The target was a DUF3717 domain-containing protein from Pseudomonadota.

Target sequence: MNETVYSIEKIERAVNYWRGVEGPHDGVSLGETASRLANVYGNMIFTHEAVIAARDLDQALIGKIELAIKQQSLPLL

Starting antibody Fv, numbered sequentially along each chain: VH: EVQLVESGGGLVQPGGSLRLSCAASGYTFNIYVMHWVRQAPGKGLEWIGGIYPLNGKIIFSPKFKGRFTISADTSKNTAYLQMNSLRAEDTAVYYCARTQFYLYFAYWGQGTLVTVSS VL: DIQMTQSPSSLSASVGDRVTITCRASSSVNSRYLHWYQQKPGKAPKLLIYSASNLQSGVPSRFSGSRSGTDFTLTISSLQPEDFATYYCQQFERGATFGQGTKVEIK

Backbone model:
Amino acid sequence: MNETVYSIEKIERAVNYWRGVEGPHDGVSLGETASRLANVYGNMIFTHEAVIAARDLDQALIGKIELAIKQQSLPLL
Amino acid sequence: EVQLVESGGGLVQPGGSLRLSCAASGYTFNIYVMHWVRQAPGKGLEWIGGIYPLNGKIIFSPKFKGRFTISADTSKNTAYLQMNSLRAEDTAVYYCARTQFYLYFAYWGQGTLVTVSS
Amino acid sequence: DIQMTQSPSSLSASVGDRVTITCRASSSVNSRYLHWYQQKPGKAPKLLIYSASNLQSGVPSRFSGSRSGTDFTLTISSLQPEDFATYYCQQFERGATFGQGTKVEIK
């Protein structure tokens, strides 16, 4: 079985991608997807975990991470 | 709206014990790290430790390991600080606070005063 | 563990003054994990700046944060009566550490 993991750096990039997409934000107010990913990120920092297994994330959140990574790697349109 | 309410403070004799509670509402309690921070009168802020309620992971400041324990009851959306063998220098306002993202304290309770005196 | 040393520990200033508060880390701290709080007497601290330089909503633009090396700086460009308070920096790597605070008083 191939086990996908996400580095904390990938999670952080996904947070920042969705913060930009979901409109106005500050340190306290985040959009729905950005907030869910920010929780994952903050918990990884608190527990000192460098990676998280995809199996520990729900399917919808995995899709959001993958979309963010894909969009950040595309040439500017 | 996110609300954090501390309770359980009061006057206690040296050597005594006290359990503080932090009742949380307005968010999904078990997926955010909850912290305890104290402030002695006229002094600065000191982080005691935090708990991730979903899995029970606890991280303590090295200063506070041993006499203090942190726990959470996810069925009551409440975090606890158990303080044992209290000393006069433990006199302080005790805050609970929730971190977010880059681990800044986004939400704070109003604090509960603990006075350790004969 | 990382220690945060704030300076000055207190200052007296007049309305309209430029105020600078410095927080020095004992070892390198990534700017994204360095934050500033304002606390008024009898109140809980309030988030002012997150990740060294990002102003929280509702915080006046006279507040700004910056970094030079291991020194992080909070600046109030023109002090107002409501700015008399105590200010704390905080980092979070393997646990939180606060600076000891800087009390800003009316001259």
């Amino acid at each position: 079985m191939n086990e996908t993991v996400y580095s904390i750096e990938k999670i952080e990039r996904a947070v920042n991608y969705w913060r930009g997409v979901e409109g106005p934000h500050d340190g306290v107010s985040l959009g729905e997807t950005a907030s869910r990913l920010a929780n994952v990120y903050g918990n990884m920092i608190f527990t000192h975990e460098a990676v998280i297994a995809a199996r520990d994330l729900d399917q919808a959140l995995i899709g959001k991470i993958e979309l963010a990574i894909k969009q950040q790697s595309l040439p500017l349109l | 709206e996110v609300q954090l309410v501390e309770s359980g403070g009061g006057l206690v004799q040296p050597g005594g014990s006290l359990r503080l509670s932090c009742a949380a509402s307005g968010y999904t309690f078990n997926i955010y790290v909850m912290h305890w921070v104290r402030q002695a009168p006229g002094k600065g802020l000191e982080w005691i430790g935090g708990i991730y309620p979903l899995n029970g992971k606890i991280i303590f400041s090295p200063k506070f390991k041993g006499r203090f324990t942190i726990s959470a009851d996810t069925s009551k959306n409440t975090a606890y600080l158990q303080m044992n063998s209290l000393r006069a220098e433990d006199t302080a306002v005790y805050y609970c606070a929730r971190t977010q993202f880059y681990l800044y304290f986004a939400y704070w309770g109003q604090g509960t005063l603990v006075t350790v005196s004969s | 563990d990382i220690q945060m040393t704030q300076s000055p520990s207190s200052l007296s200033a007049s309305v309209g003054d430029r105020v600078t508060i410095t927080c020095r880390a004992s070892s390198s701290v990534n700017s994204r994990y360095l934050h500033w709080y304002q606390q008024k007497p009898g109140k809980a601290p309030k988030l002012l700046i997150y990740s060294a330089s990002n102003l929280q909503s509702g915080v006046p633009s006279r507040f700004s944060g910056s970094r030079s090396g291991t020194d992080f700086t909070l600046t109030i460009s023109s002090l107002q009566p409501e700015d008399f308070a105590t200010y704390y920096c905080q980092q979070f790597e393997r646990g939180a550490t606060f600076g000891q605070g800087t009390k800003v008083e009316i001259k």

All structures and effects on binding described here came from computation rather than measurement.

## Light-chain Arg32Pro

Predicted binding worsened with light-chain Arg32Pro. In the starting design, this CDR-L1 arginine lay against target Glu12 and formed a salt bridge with it, whereas proline made no steady contact. Light-chain Gln56 also lost its hold on target Asp26 and Gly27. Removal of the charge pair was a likely cause, although proline may also have constrained the loop.

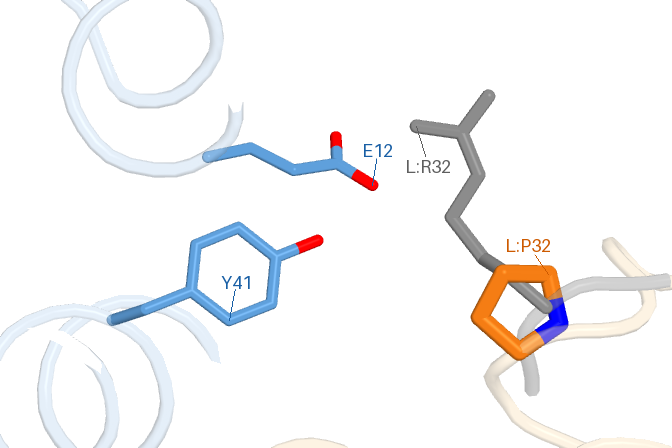
Light-chain Arg32Pro, with the old side chain in gray, the new one in orange, and target Glu12 and Tyr41 in blue. These views use one predicted model apiece and draw its polar contacts as dashes; the description keeps to bonds found in a majority of the models.

## Heavy-chain Tyr32Asp, Tyr52Leu and Leu103Ile

With heavy-chain Tyr32Asp, Tyr52Leu and Leu103Ile swapped in, the antibody ended up a far weaker predicted binder. In the parent, Tyr32 hydrogen-bonded to target Ser35 and Asn39, Tyr52 engaged target Asn43 and Phe46, and Leu103 covered target Gly42, Ile45 and Phe46. All three thus met one helical stretch. The mutant could not be placed reliably, and the loss could not be assigned to any single change.

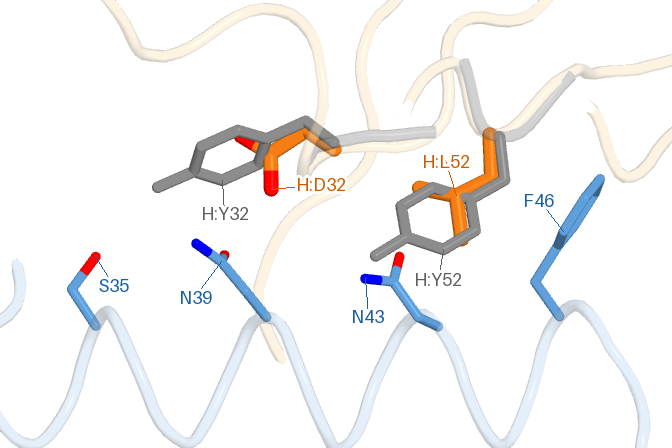
Heavy-chain Tyr52Leu and Tyr32Asp overlaid on the parent's pose, with target Ser35, Asn39, Asn43 and Phe46.

## Heavy-chain Tyr104Gly and light-chain Arg94Tyr

Heavy-chain Tyr104Gly with light-chain Arg94Tyr rendered the antibody neither more nor less potent in modelled binding, and the parent was retained. Glycine gave up a hydrogen bond to the backbone of target Gly27, while light-chain position 94 lost only a glancing contact with target His48. The pose shifted, bringing heavy-chain Tyr52 onto target Thr47 and heavy-chain Leu54 onto target Asp56, which may have offset the losses.

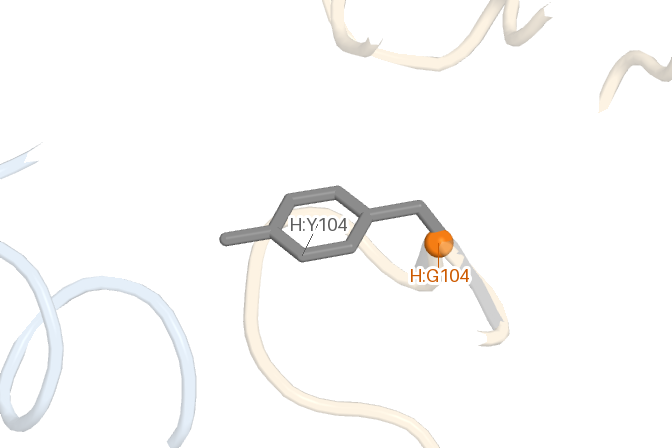
Heavy-chain Tyr104Gly, with the parent overlaid on the mutant's pose.

## Heavy-chain Leu103Ile

For heavy-chain Leu103Ile alone, computed binding was on a par with the parent, and the change was not kept. Isoleucine in CDR-H3 still covered target Gly42 and Ile45 but no longer Phe46, while light-chain Phe92 gained contact with target Ile45. This tolerance suggested that the earlier triple mutant's loss involved one or both tyrosine changes.

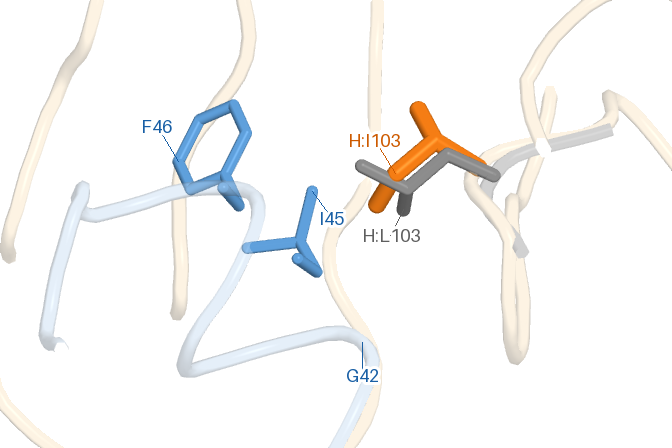
Heavy-chain Leu103Ile beside target Gly42, Ile45 and Phe46.

## Heavy-chain Tyr32Arg and Leu103Tyr, light-chain Arg32Pro

Following heavy-chain Tyr32Arg and Leu103Tyr and light-chain Arg32Pro, the complex was predicted to be far less stable. No dependable structure emerged. The proline had already been unfavorable alone. Beyond that, arginine may have disturbed the hydrogen bonds to target Ser35 and Asn39, and tyrosine may have fitted poorly over target Gly42, but these effects were not separated.

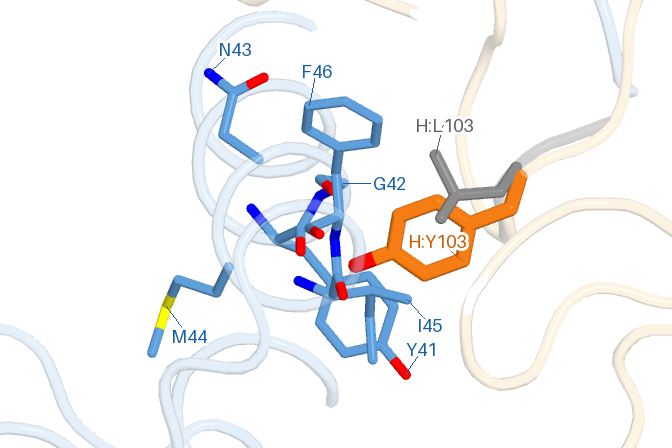
Heavy-chain Leu103Tyr overlaid on the parent's pose, with target residues Tyr41 through Phe46.

## Heavy-chain Tyr102Lys and Ala106Met

Modelled binding worsened sharply with heavy-chain Tyr102Lys and Ala106Met, both in CDR-H3. Tyr102 had hydrogen-bonded to target Glu12 and Asn16 and rested against target Tyr41, while Ala106 only grazed target Val28. A flexible lysine might replace that ring poorly despite the nearby glutamate. The mutant's pose was uncertain, however, and the bulkier methionine could also have been responsible.

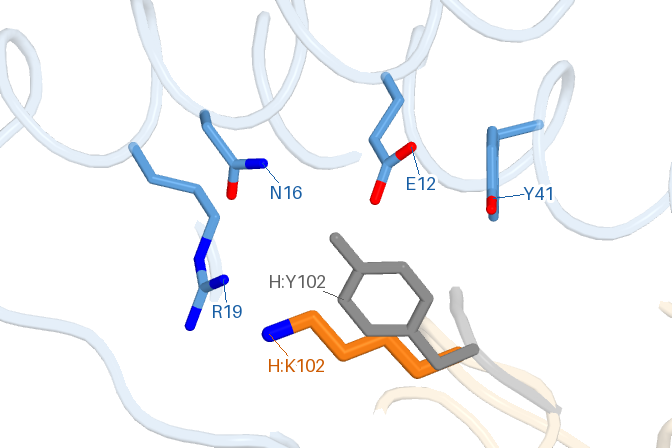
Heavy-chain Tyr102Lys overlaid on the parent's pose, with target Glu12, Asn16, Arg19 and Tyr41.

## Heavy-chain Tyr52Phe

Swapping in heavy-chain Tyr52Phe produced a weaker predicted binder. Without its hydroxyl, this CDR-H2 residue still touched target Asn43 but could not hydrogen-bond to it, and its contact with target Phe46 disappeared. The penalty probably arose because these interactions were given up with nothing gained in exchange.

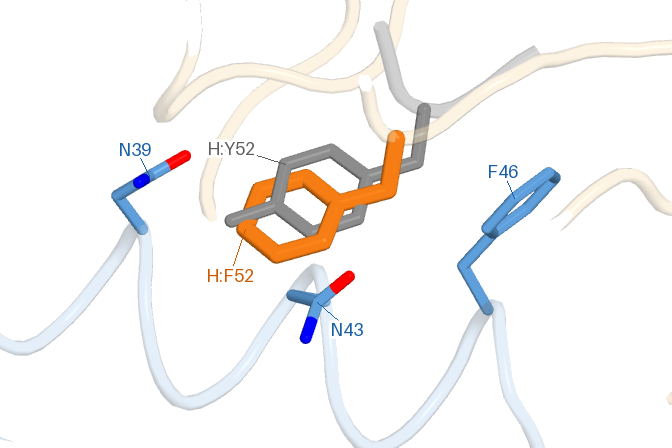
Heavy-chain Tyr52Phe with target Asn39, Asn43 and Phe46.

## Light-chain Tyr33Val

Light-chain Tyr33Val left predicted binding potency about the same and was not adopted. The CDR-L1 tyrosine had lain against target Tyr41 and Ile45, hydrogen-bonding to the former, whereas the shorter valine scarcely reached Ile45. In a shifted pose, light-chain Arg32 met target Tyr41 and heavy-chain Tyr52 met target Thr47, possibly compensating for the missing ring.

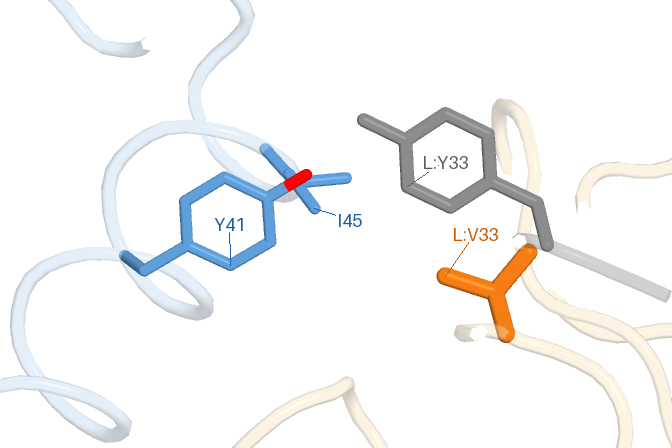
Light-chain Tyr33Val beside target Tyr41 and Ile45.

## Heavy-chain Tyr52Lys, Ala106Gly and Tyr107His

When binding was computed for heavy-chain Tyr52Lys, Ala106Gly and Tyr107His, the result was parity with the parent, which stayed in place. Lysine lacked the hydrogen bond to target Asn43, but its long side chain ran along target Asn43, Phe46 and, newly, Thr47. That added reach may have made up for the bond. Both CDR-H3 positions met target Val28 much as before.

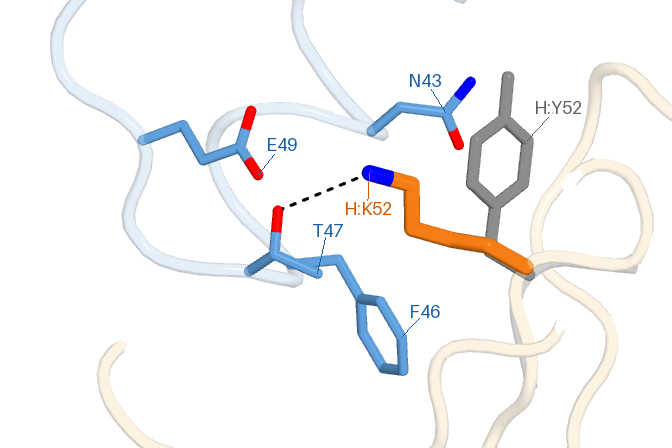
Heavy-chain Tyr52Lys with target Asn43, Phe46, Thr47 and Glu49.

## Heavy-chain Gly50Tyr

After heavy-chain Gly50Tyr, the modelled complex was much less stable. This CDR-H2 glycine lay just within reach of target Phe46, which was already surrounded by heavy-chain Val33, His35, Tyr52, Ile59 and Leu103 and light-chain Phe92. A tyrosine plausibly filled the space that the target's ring needed, although no reliable pose was available to confirm this.

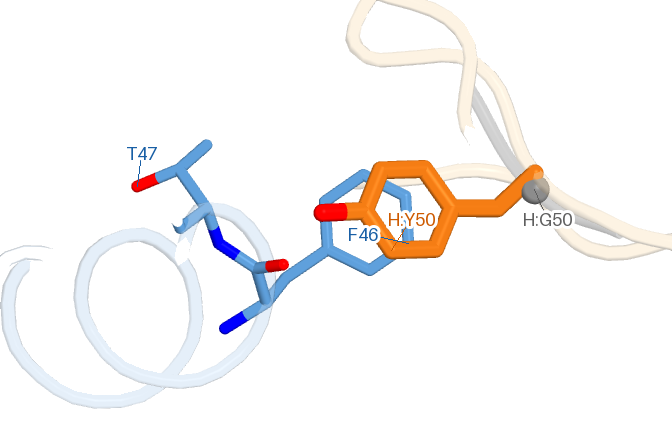
Heavy-chain Gly50Tyr overlaid on the parent's pose, with target Phe46 and Thr47.

## Heavy-chain Phe101Asn

Predicted binding improved with heavy-chain Phe101Asn, and this mutant became the parent. The CDR-H3 phenylalanine had contacted target Val15, Arg19, Ala38 and Tyr41. Asparagine retained only Ala38 but added a backbone hydrogen bond to target Asn39. As the pose shifted, heavy-chain Tyr52 reached target Thr47, while hydrogen bonds were lost from heavy-chain Gln100 to target Gly27 and Val28 and from heavy-chain Tyr102 to target Glu12. A smaller, polar residue may have let the antibody settle more favorably along the helix.

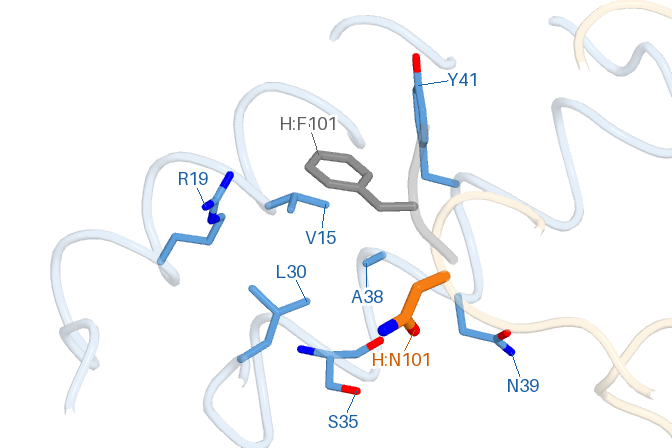
Heavy-chain Phe101Asn with target Val15, Arg19, Ser35, Ala38, Asn39 and Tyr41.

## Heavy-chain Ile31Asn, Lys57Thr and Asn101Ile

With heavy-chain Ile31Asn, Lys57Thr and Asn101Ile introduced, the antibody was expected to bind more weakly than its new parent. Position 31 kept its backbone hydrogen bonds to target Asn39 and Asn43, and position 57 stayed against target Thr47. Ile101 touched target Ser35 and Ala38 but lacked the backbone bond to Asn39, making it the likeliest cause, though it was not tested alone.

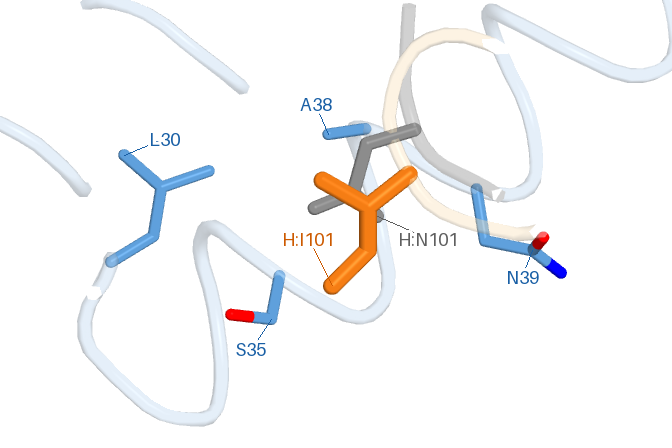
Heavy-chain Asn101Ile with target Leu30, Ser35, Ala38 and Asn39.

## Heavy-chain Ile31Thr and light-chain Tyr33Phe

Heavy-chain Ile31Thr and light-chain Tyr33Phe rendered the antibody a more potent predicted binder, and both were carried forward. Threonine in CDR-H1 preserved the backbone hydrogen bonds to target Asn39 and Asn43. Light-chain Tyr33 had only skimmed target Tyr41 and Ile45 in this parent, whereas phenylalanine packed against both. Closer nonpolar contact was a reasonable explanation, but threonine may also have contributed.

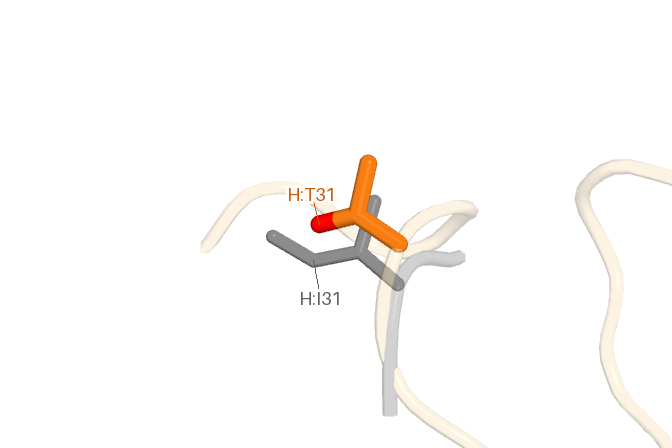
Heavy-chain Ile31Thr, with no target residue close enough to be drawn.

## Heavy-chain Ile51Met and Tyr102His

For heavy-chain Ile51Met and Tyr102His, computed binding showed a loss relative to the parent. Position 51 remained at the margin of target Phe46. Tyr102 had spanned target Ala38 and Tyr41, while histidine met only Tyr41. The smaller, more polar ring probably covered this patch less well, although its effect was not separated from that of methionine.

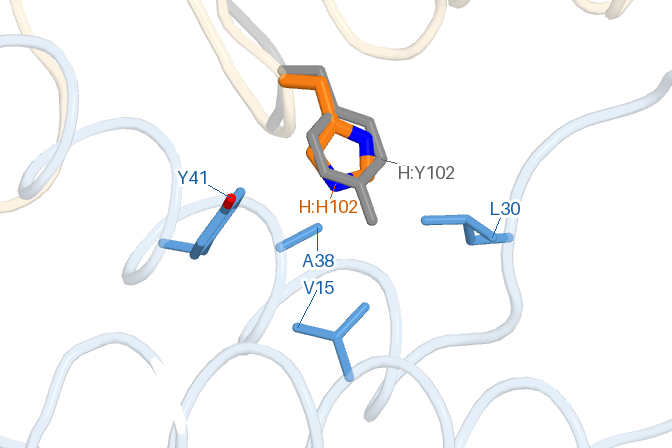
Heavy-chain Tyr102His with target Val15, Leu30, Ala38 and Tyr41.

## Heavy-chain Asn101Phe

Following heavy-chain Asn101Phe, the predicted complex was far less stable. The restored phenylalanine regained target Val15, Arg19 and Tyr41 but gave up the hydrogen bonds to target Ser35 and Asn39. The pose shifted, recovering several starting hydrogen bonds while heavy-chain Thr31, Tyr52 and Leu54 lost interactions with target Asn39, Thr47 and Asp56, respectively. This reversal supported the inference that position 101 influenced how the whole antibody sat on the helix.

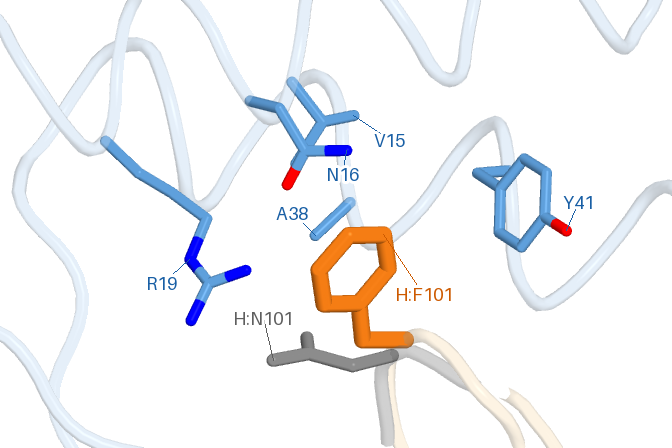
Heavy-chain Asn101Phe, with the parent overlaid on the mutant's pose, near target Val15, Asn16, Arg19, Ala38 and Tyr41.

## Heavy-chain Leu103Arg and light-chain Glu93Trp

Modelled binding worsened with heavy-chain Leu103Arg and light-chain Glu93Trp. Arginine kept leucine's contacts and added a hydrogen bond to the backbone of target Gly42, tryptophan settled onto target Ile45, and light-chain Arg94 engaged target His48. However, heavy-chain Tyr52 left target Phe46, heavy-chain Asn101 left target Ala38, and light-chain Arg32 lost its hydrogen bond to target Tyr41. These losses, or the cost of placing a charge on a nonpolar patch, may have outweighed the gains.

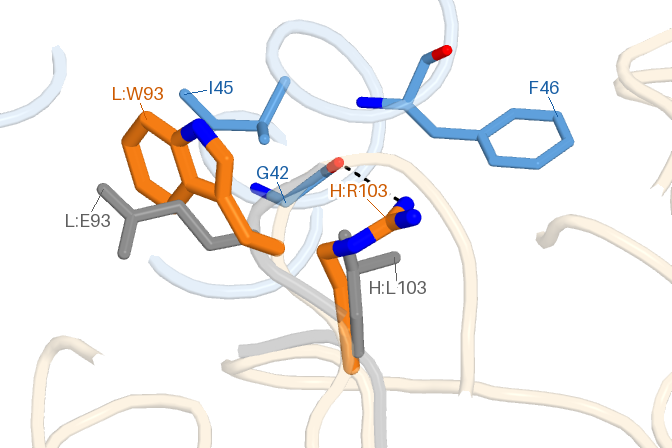
Heavy-chain Leu103Arg and light-chain Glu93Trp with target Gly42, Ile45 and Phe46.

## Heavy-chain Asn30Ser

With heavy-chain Asn30Ser swapped in, the antibody was predicted to bind much like the parent, and the change was set aside. Neither residue made lasting contact with the target, consistent with this CDR-H1 position lying outside the interface.

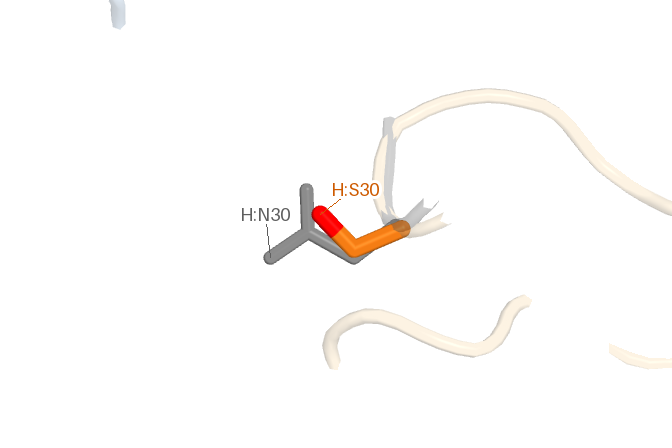
Heavy-chain Asn30Ser, with no target residue near enough to be shown.

## Heavy-chain Tyr52Trp and Thr99Ser, light-chain Asn30Asp

Heavy-chain Tyr52Trp and Thr99Ser with light-chain Asn30Asp made the antibody more potent in computed binding, and all three were kept. Tryptophan gave up the hydrogen bond to target Asn43 and the contact with target Phe46, but spread across target Asn43, Met44, Thr47 and Ile52. Heavy-chain Trp47 and Ile59 gained target Phe46 and Thr47, respectively, while heavy-chain Asn101 lost its bond to target Ser35 and heavy-chain Leu103 left target Ile45. Ser99 only brushed target Asn39 and light-chain Asp30 made no steady contact, so the broader ring was the most plausible contributor, though it was not isolated.

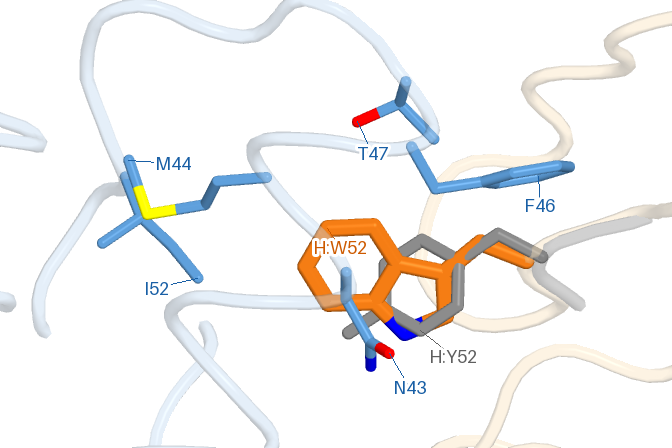
Heavy-chain Tyr52Trp with target Asn43, Met44, Phe46, Thr47 and Ile52.

## The resulting design and the target's preferences

This last mutant was the best overall, with a confidently modelled interface and far better predicted binding than the start. It carried heavy-chain Ile31Thr, Tyr52Trp, Thr99Ser and Phe101Asn, and light-chain Asn30Asp and Tyr33Phe.

Final sequence: VH: EVQLVESGGGLVQPGGSLRLSCAASGYTFNTYVMHWVRQAPGKGLEWIGGIWPLNGKIIFSPKFKGRFTISADTSKNTAYLQMNSLRAEDTAVYYCARSQNYLYFAYWGQGTLVTVSS VL: DIQMTQSPSSLSASVGDRVTITCRASSSVDSRFLHWYQQKPGKAPKLLIYSASNLQSGVPSRFSGSRSGTDFTLTISSLQPEDFATYYCQQFERGATFGQGTKVEIK

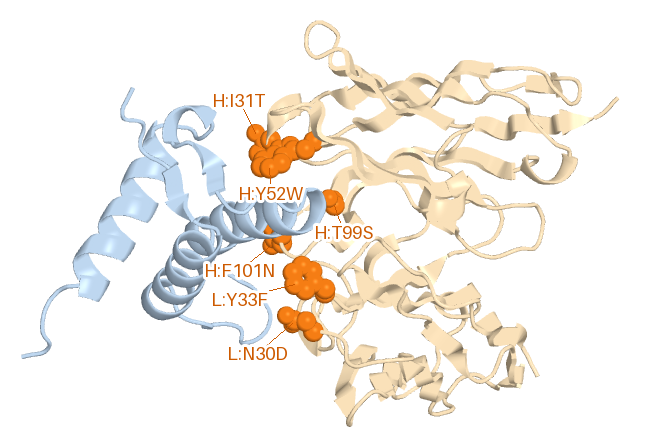
The final complex, with the target in pale blue, the antibody in pale orange, and side chains that differ from the start as orange spheres.

The predictions favored an antibody seated along the target's helical face from Ser35 to Thr47. Target Phe46 was enclosed by largely nonpolar and aromatic side chains: heavy-chain Val33, His35, Trp47, Ile59 and Leu103, and light-chain Phe92. Heavy-chain Gly50 apparently left room for it. Target Asn39 and Asn43 were held by backbone hydrogen bonds from heavy-chain position 31, whichever side chain was tried there.

The clearest preference was for a small, polar asparagine over phenylalanine at heavy-chain position 101. The favored heavy chain also had tyrosine at 102 against target Ala38 and Tyr41, an aliphatic residue at 103 over target Gly42, and a broad tryptophan at 52 reaching target Met44 and Thr47. The favored light chain paired Arg32 with target Glu12 and set Phe33 against target Tyr41 and Ile45. Hydrogen bonds to the target loop at Gly27 appeared dispensable.

The predictions argued against tyrosine at heavy-chain position 50, phenylalanine at heavy-chain 52 or 101, and proline at light-chain 32. Less certainly, because the changes came in combination, they disfavored charged residues at heavy-chain 32 and 103 and replacement of heavy-chain Tyr102.